A binder for this site must cover nonpolar side chains on a helical surface while accommodating the acidic and basic residues around them, since burying a charge without a partner is costly. The target is a DUF6960 family protein from Eubacteriales, possibly a single domain of it, and the binder is a nanobody. All structures and changes in binding described here are computational predictions, and none has been checked by experiment.

Target sequence: MSYINTWGVYQAFQGIDDDMIDIDDRMNFFGMIPNGKIFECVNAGENLTLRYGDKEFRVNPQLYKVVNEPKYKIGDKVNIISKSKIVKITDINWHIKENTPFYFVQEDGKKSTRRYYESELEKLDEL

Starting nanobody: QVQLVETGGGLVQAGGSLRLSCAASGNISSIIASGWFRQAPGKQRELVAAIFSNGSISYADSVKGRFTISRDNTKGSVYLQMNSLKPEDTAVYYCAAVVREGPRDSETYWGRGTQVTVSS

Numbering is sequential along each chain and follows no antibody scheme. Initially, nanobody F37, A50, F52 and V98 surround target M27, while framework L47 rests against target I23 and hydrogen-bonds through its backbone to D24. CDR3 extends toward target K37, F104 and K111. Every substitution is in the nanobody, and each trial modifies the running best and is compared with it.

Trial 1 introduces R104V and S106Q in CDR3, and predicted binding is much weaker. In the starting design, R104 lies against target F104 and makes a backbone hydrogen bond to K37, while S106 bonds with target G31 and K55. Valine may be too short and glutamine too bulky for these places, but the variant has no reliable pose to show either.

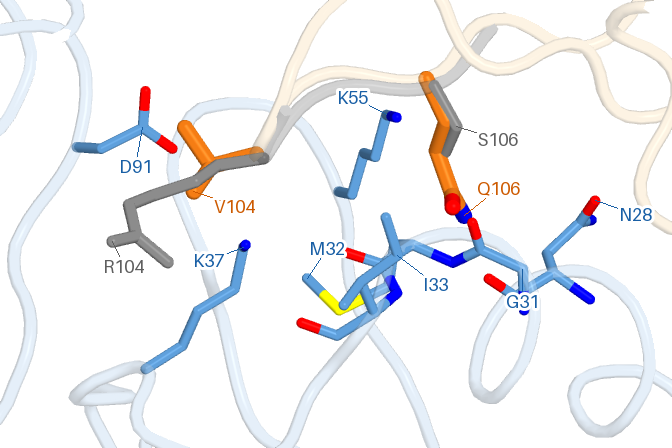
R104V and S106Q overlaid on the earlier pose near target G31, K37 and K55, with old side chains gray, new ones orange and target residues blue. Here and below, any dashes link polar atoms that lie close in one sampled model; the text follows the consensus of the predictions, so the two can differ.

In trial 2, N54S in CDR2 leaves predicted binding essentially unchanged. Both small polar side chains only graze target Q14. Elsewhere, nanobody S56 gains a hydrogen bond to target D18 and S106 loses one to K55. The starting design remains the running best.

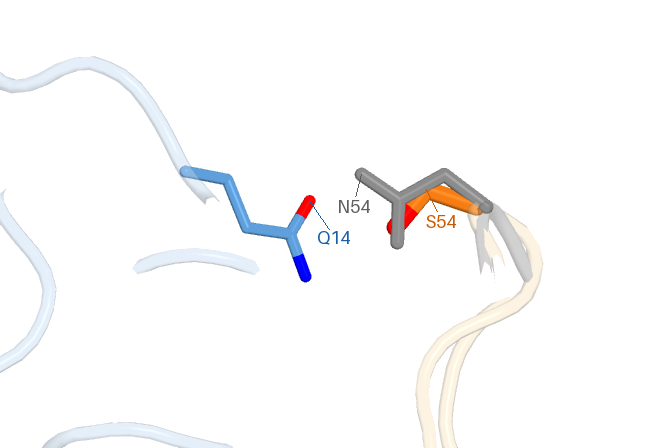
N54S beside target Q14.

Trial 3 combines S58R in CDR2 with D105Q in CDR3 and ranks far worse, with no dependable pose. S58 originally hydrogen-bonds to target R26, so arginine would bring two positive charges together. D105 forms a salt bridge with target K111, which neutral glutamine cannot preserve, although it would relieve repulsion from target D91.

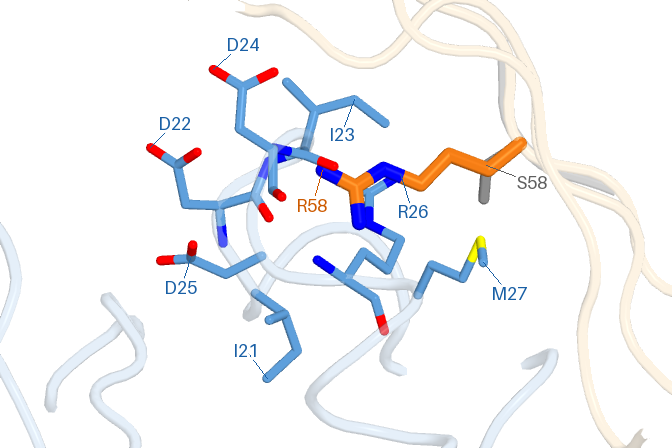
S58R overlaid on the earlier pose near target I23, D24 and R26.

Trial 4 pairs F52D in CDR2 with R104H, and the predicted effect is strongly negative. F52 covers target Q14, M27 and F30, a largely nonpolar patch where a carboxylate would probably be costly to bury. Histidine also changes the side chain facing target F104. The pose is uncertain, and the two effects cannot be separated.

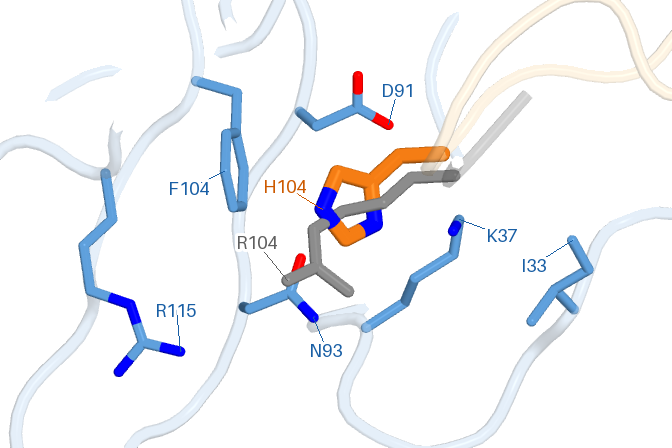
R104H overlaid on the earlier pose near target K37, D91 and F104.

F52K and D105Q, in trial 5, are predicted to weaken binding sharply. Lysine would replace the ring over target M27 and F30 with a flexible, charged chain, while glutamine again forfeits the salt bridge to K111. Either could explain why no convincing complex emerges.

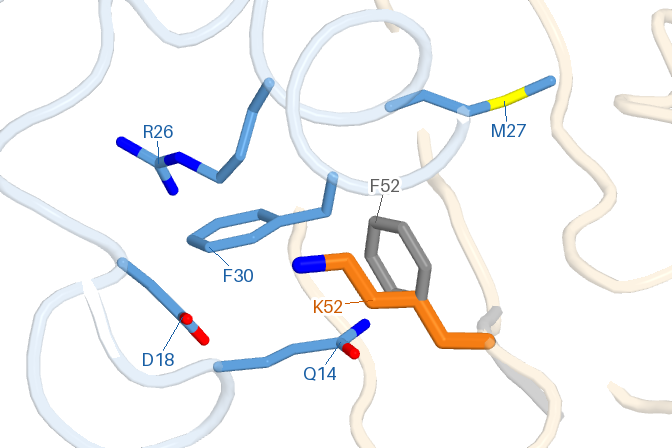
F52K overlaid on the earlier pose near target Q14, M27 and F30.

Trial 6 brings together F52H, R100T and R104K, and underperforms badly in silico. Histidine is smaller and more polar than the phenylalanine covering target M27. Lysine retains the charge at position 104 but lacks arginine's flat end for lying against target F104. R100 in CDR3 has little contact to lose, only brushing target I33. Without a trustworthy pose, the cause remains open.

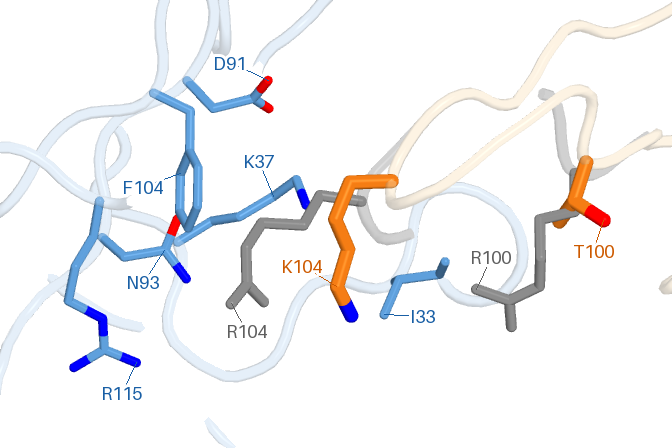
R104K and R100T overlaid on the earlier pose near target I33, K37 and F104.

With S58Y and S106L in trial 7, predicted binding is much weaker. Both replace small hydrogen-bonding residues, one facing target R26 and the other G31 and K55. No pose is well defined, but crowding is plausible, since larger residues at these positions also accompany the losses in trials 1 and 3.

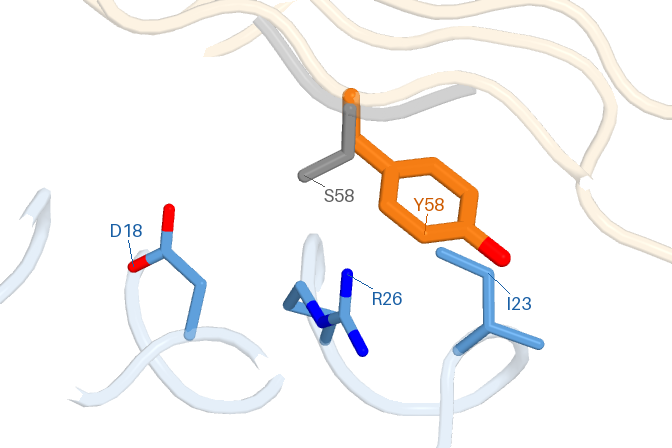
S58Y overlaid on the earlier pose near target D18, I23 and R26.

Trial 8 introduces R104Y, D105S and S106G, and predicted binding is stronger. Y104 keeps the backbone bond to target K37 and presents an aromatic ring to F104. S105 exchanges the salt bridge with target K111 for a hydrogen bond and removes the negative charge near D91. G106 gives up serine's bonds but may let the loop settle differently: nanobody E107 gains a salt bridge to target K55, and T108 packs against N28. The three are carried forward together, their individual contributions unresolved.

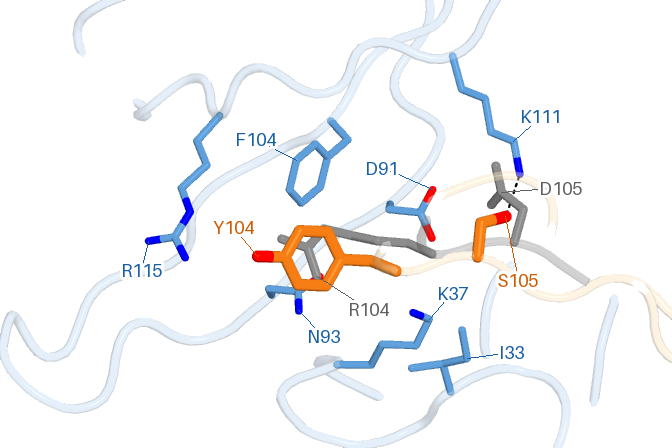
R104Y and D105S near target K37, D91, F104 and K111.

Trial 9 makes the single substitution F52Y, which ranks better and is retained. Tyrosine preserves the ring against target M27 and adds a hydroxyl able to hydrogen-bond. The modelled contacts do not explain the gain, however, as packing with target Q14 and F30 disappears, along with that between nanobody A50 and target M27.

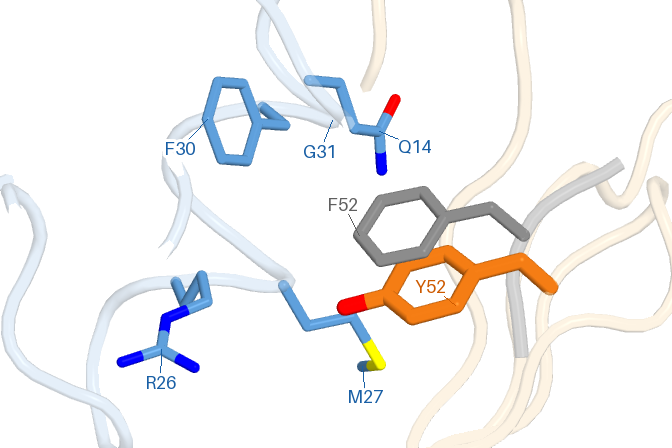
F52Y near target Q14, M27 and F30.

Trial 10 combines S58D with V98S in CDR3 and is predicted to strengthen binding. S58 by now has no persistent partner, whereas aspartate forms a salt bridge with target R26, despite the nearby negative charge of D18. S98 stays against target G31 but lacks valine's contact with M27. Nanobody A50 returns to target M27, and Y52 bonds to the M27 backbone and regains F30. The charge pairing is a plausible, though not isolated, source of the gain. Both substitutions enter the running best.

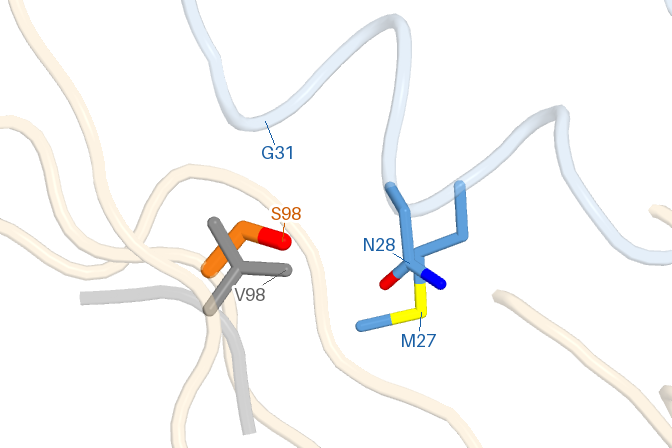
V98S near target M27, N28 and G31.

In trial 11, S34I in CDR1 and S56L in CDR2 have a neutral predicted effect. Position 34 remains marginal to target M27, and L56 skims target G15 and D18 where serine skimmed Q14. The added hydrophobic bulk apparently finds little to bury, and neither substitution is kept.

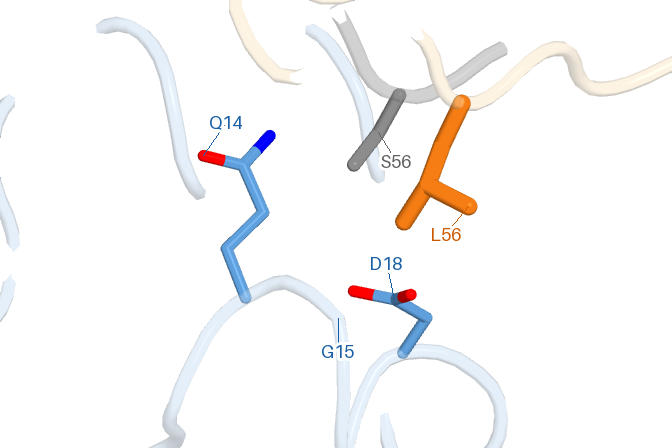
S56L near target Q14, G15 and D18.

Trial 12 introduces A33M in CDR1 with Y52T and S98W, and ranks far worse. A33 and Y52 both sit against target M27 and F30, and S98 against G31. Threonine removes the ring and the reach of its hydroxyl, while methionine and tryptophan may overfill close-fitting positions. The model offers no reliable pose to distinguish these explanations.

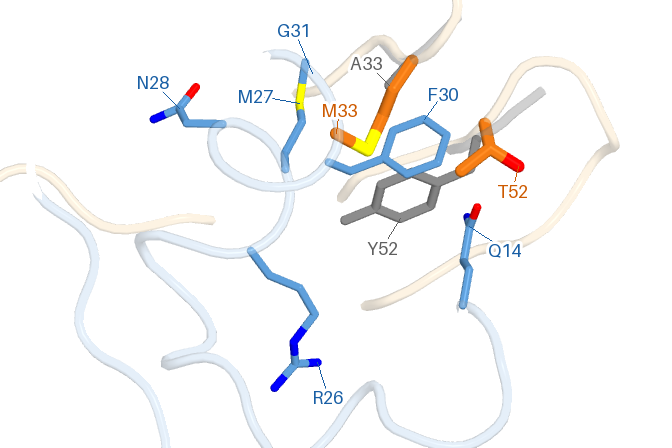
Y52T and A33M overlaid on the earlier pose near target M27, F30 and G31.

T108Y in CDR3, the only substitution of trial 13, underperforms in silico. Threonine hydrogen-bonds to target N28, whereas tyrosine packs against N28, K55 and F57 without that bond. Nanobody Y52 also loses contact with target F30. The broader packing apparently fails to repay the cost of accommodating a large ring.

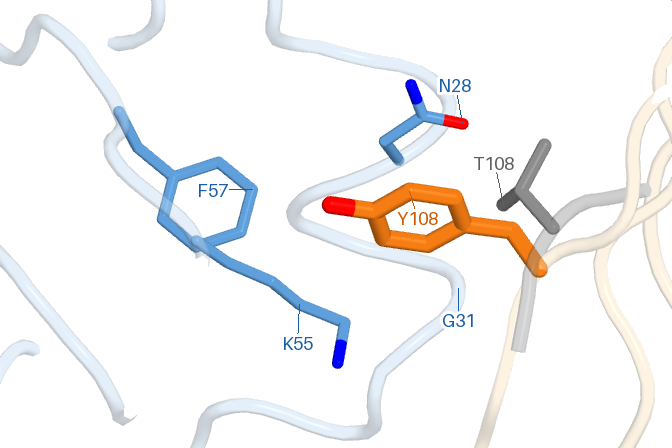
T108Y near target N28, K55 and F57.

For trial 14, S56R is combined with G102T in CDR3, and the predicted effect is positive. Where serine scarcely reaches target Q14, arginine lies along D18 and forms a salt bridge with it, though it also approaches the positive R26. T102 packs against target T113, whereas glycine had no lasting contact. Nanobody S105 recovers its bond to target K111, and Y52 loses F30. Either new contact could account for the gain, and both substitutions are carried forward.

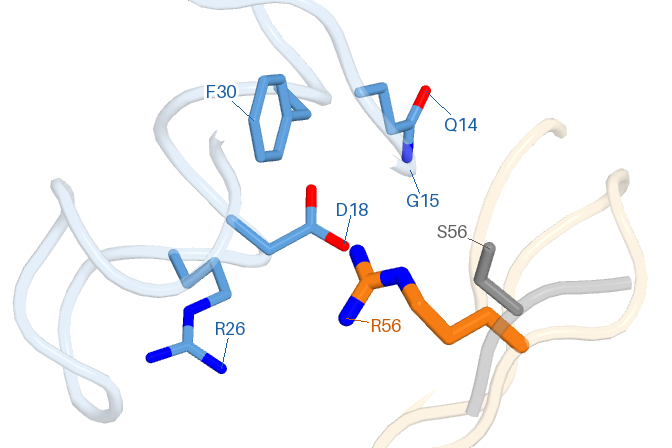
S56R near target Q14, D18 and R26.

Trial 15 pairs G35R in CDR1 with Y52H, and predicted binding is far weaker. G35 lies at the edge of target M27, where a long charged side chain may not fit. Histidine is unlikely to reproduce both tyrosine's packing on that methionine and its bond to the backbone. These remain inferences, as the pose is unresolved.

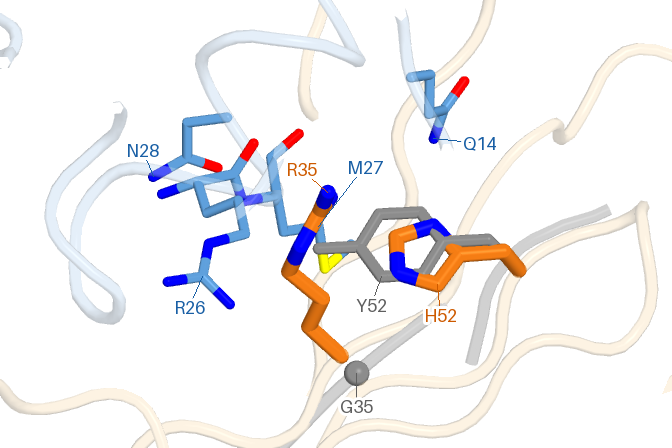
Y52H and G35R overlaid on the earlier pose near target R26, M27 and N28.

Trial 16, with R56K and the CDR3 substitution A97I, ranks about level with the running best. Lysine maintains the salt bridge to target D18 and adds contact with G15, suggesting that either basic residue serves. Isoleucine, like alanine, hardly reaches target M27. Extra packing by nanobody I32 and Y52 brings no evident benefit, and the running best stands.

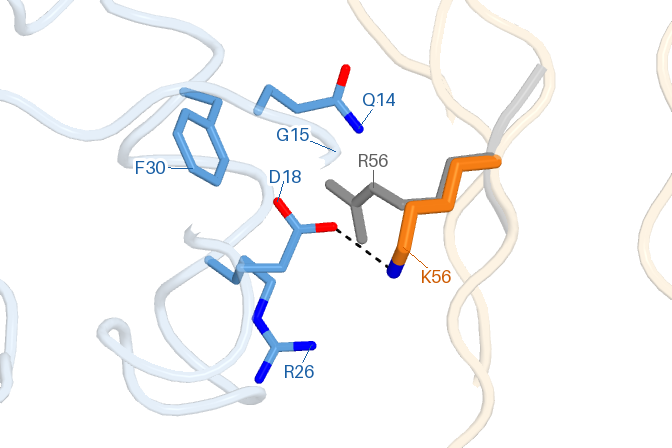
R56K near target G15, D18 and R26.

In trial 17, S34D and T108W are predicted to weaken binding. D34, like serine, is peripheral to target M27. T108 here only brushes target N28, whereas tryptophan spreads over N28, M32, K55 and F57. Nanobody Y104 gains contacts with target D91 and S112 but loses its bond to R115, and T102 leaves target T113. As in trial 13, a large ring may disturb the rest of the interface, although the aspartate could also contribute.

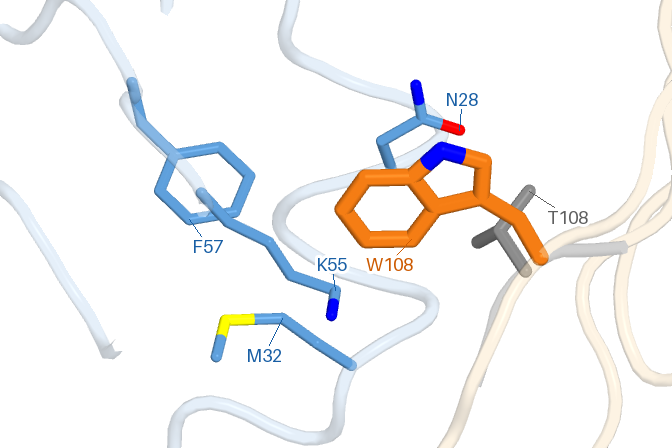
T108W near target N28, M32, K55 and F57.

The best design overall comes from trial 14 and carries F52Y, S56R, S58D, V98S, G102T, R104Y, D105S and S106G. Its predicted binding is much stronger than that of the starting nanobody, and its interface is modelled with confidence.

Final nanobody: QVQLVETGGGLVQAGGSLRLSCAASGNISSIIASGWFRQAPGKQRELVAAIYSNGRIDYADSVKGRFTISRDNTKGSVYLQMNSLKPEDTAVYYCAASVRETPYSGETYWGRGTQVTVSS

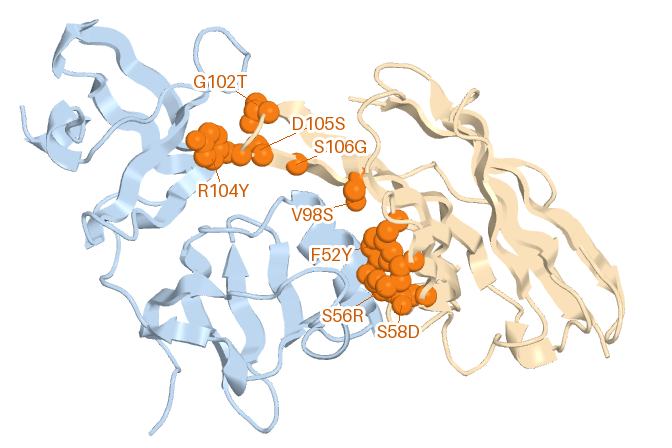
The final complex, with the target pale blue, the nanobody pale orange and side chains that differ from the start as orange spheres.

The predictions favor a nonpolar enclosure for target M27, built from nanobody A33, F37, A50 and Y52, with L47 against target I23. Position 52 does best with tyrosine, whose hydroxyl can reach the target backbone. Beside it, they favor complementary charges: arginine or lysine at nanobody position 56 for target D18, and aspartate at 58 for target R26. In CDR3, the preferred combination places a small residue at 98 against target G31, threonine at 102 against T113, and tyrosine at 104 against F104 and R115. It continues with serine at 105 bonding to target D91 and K111, glycine at 106, and glutamate at 107 paired with target K55.

The predictions disfavor large aromatic residues at nanobody position 108, even though they add contact. Charged or smaller replacements at 52, and bulky residues at 33, 35, 58, 98 or 106, also appear best avoided, with the caveat that each occurs only alongside other substitutions.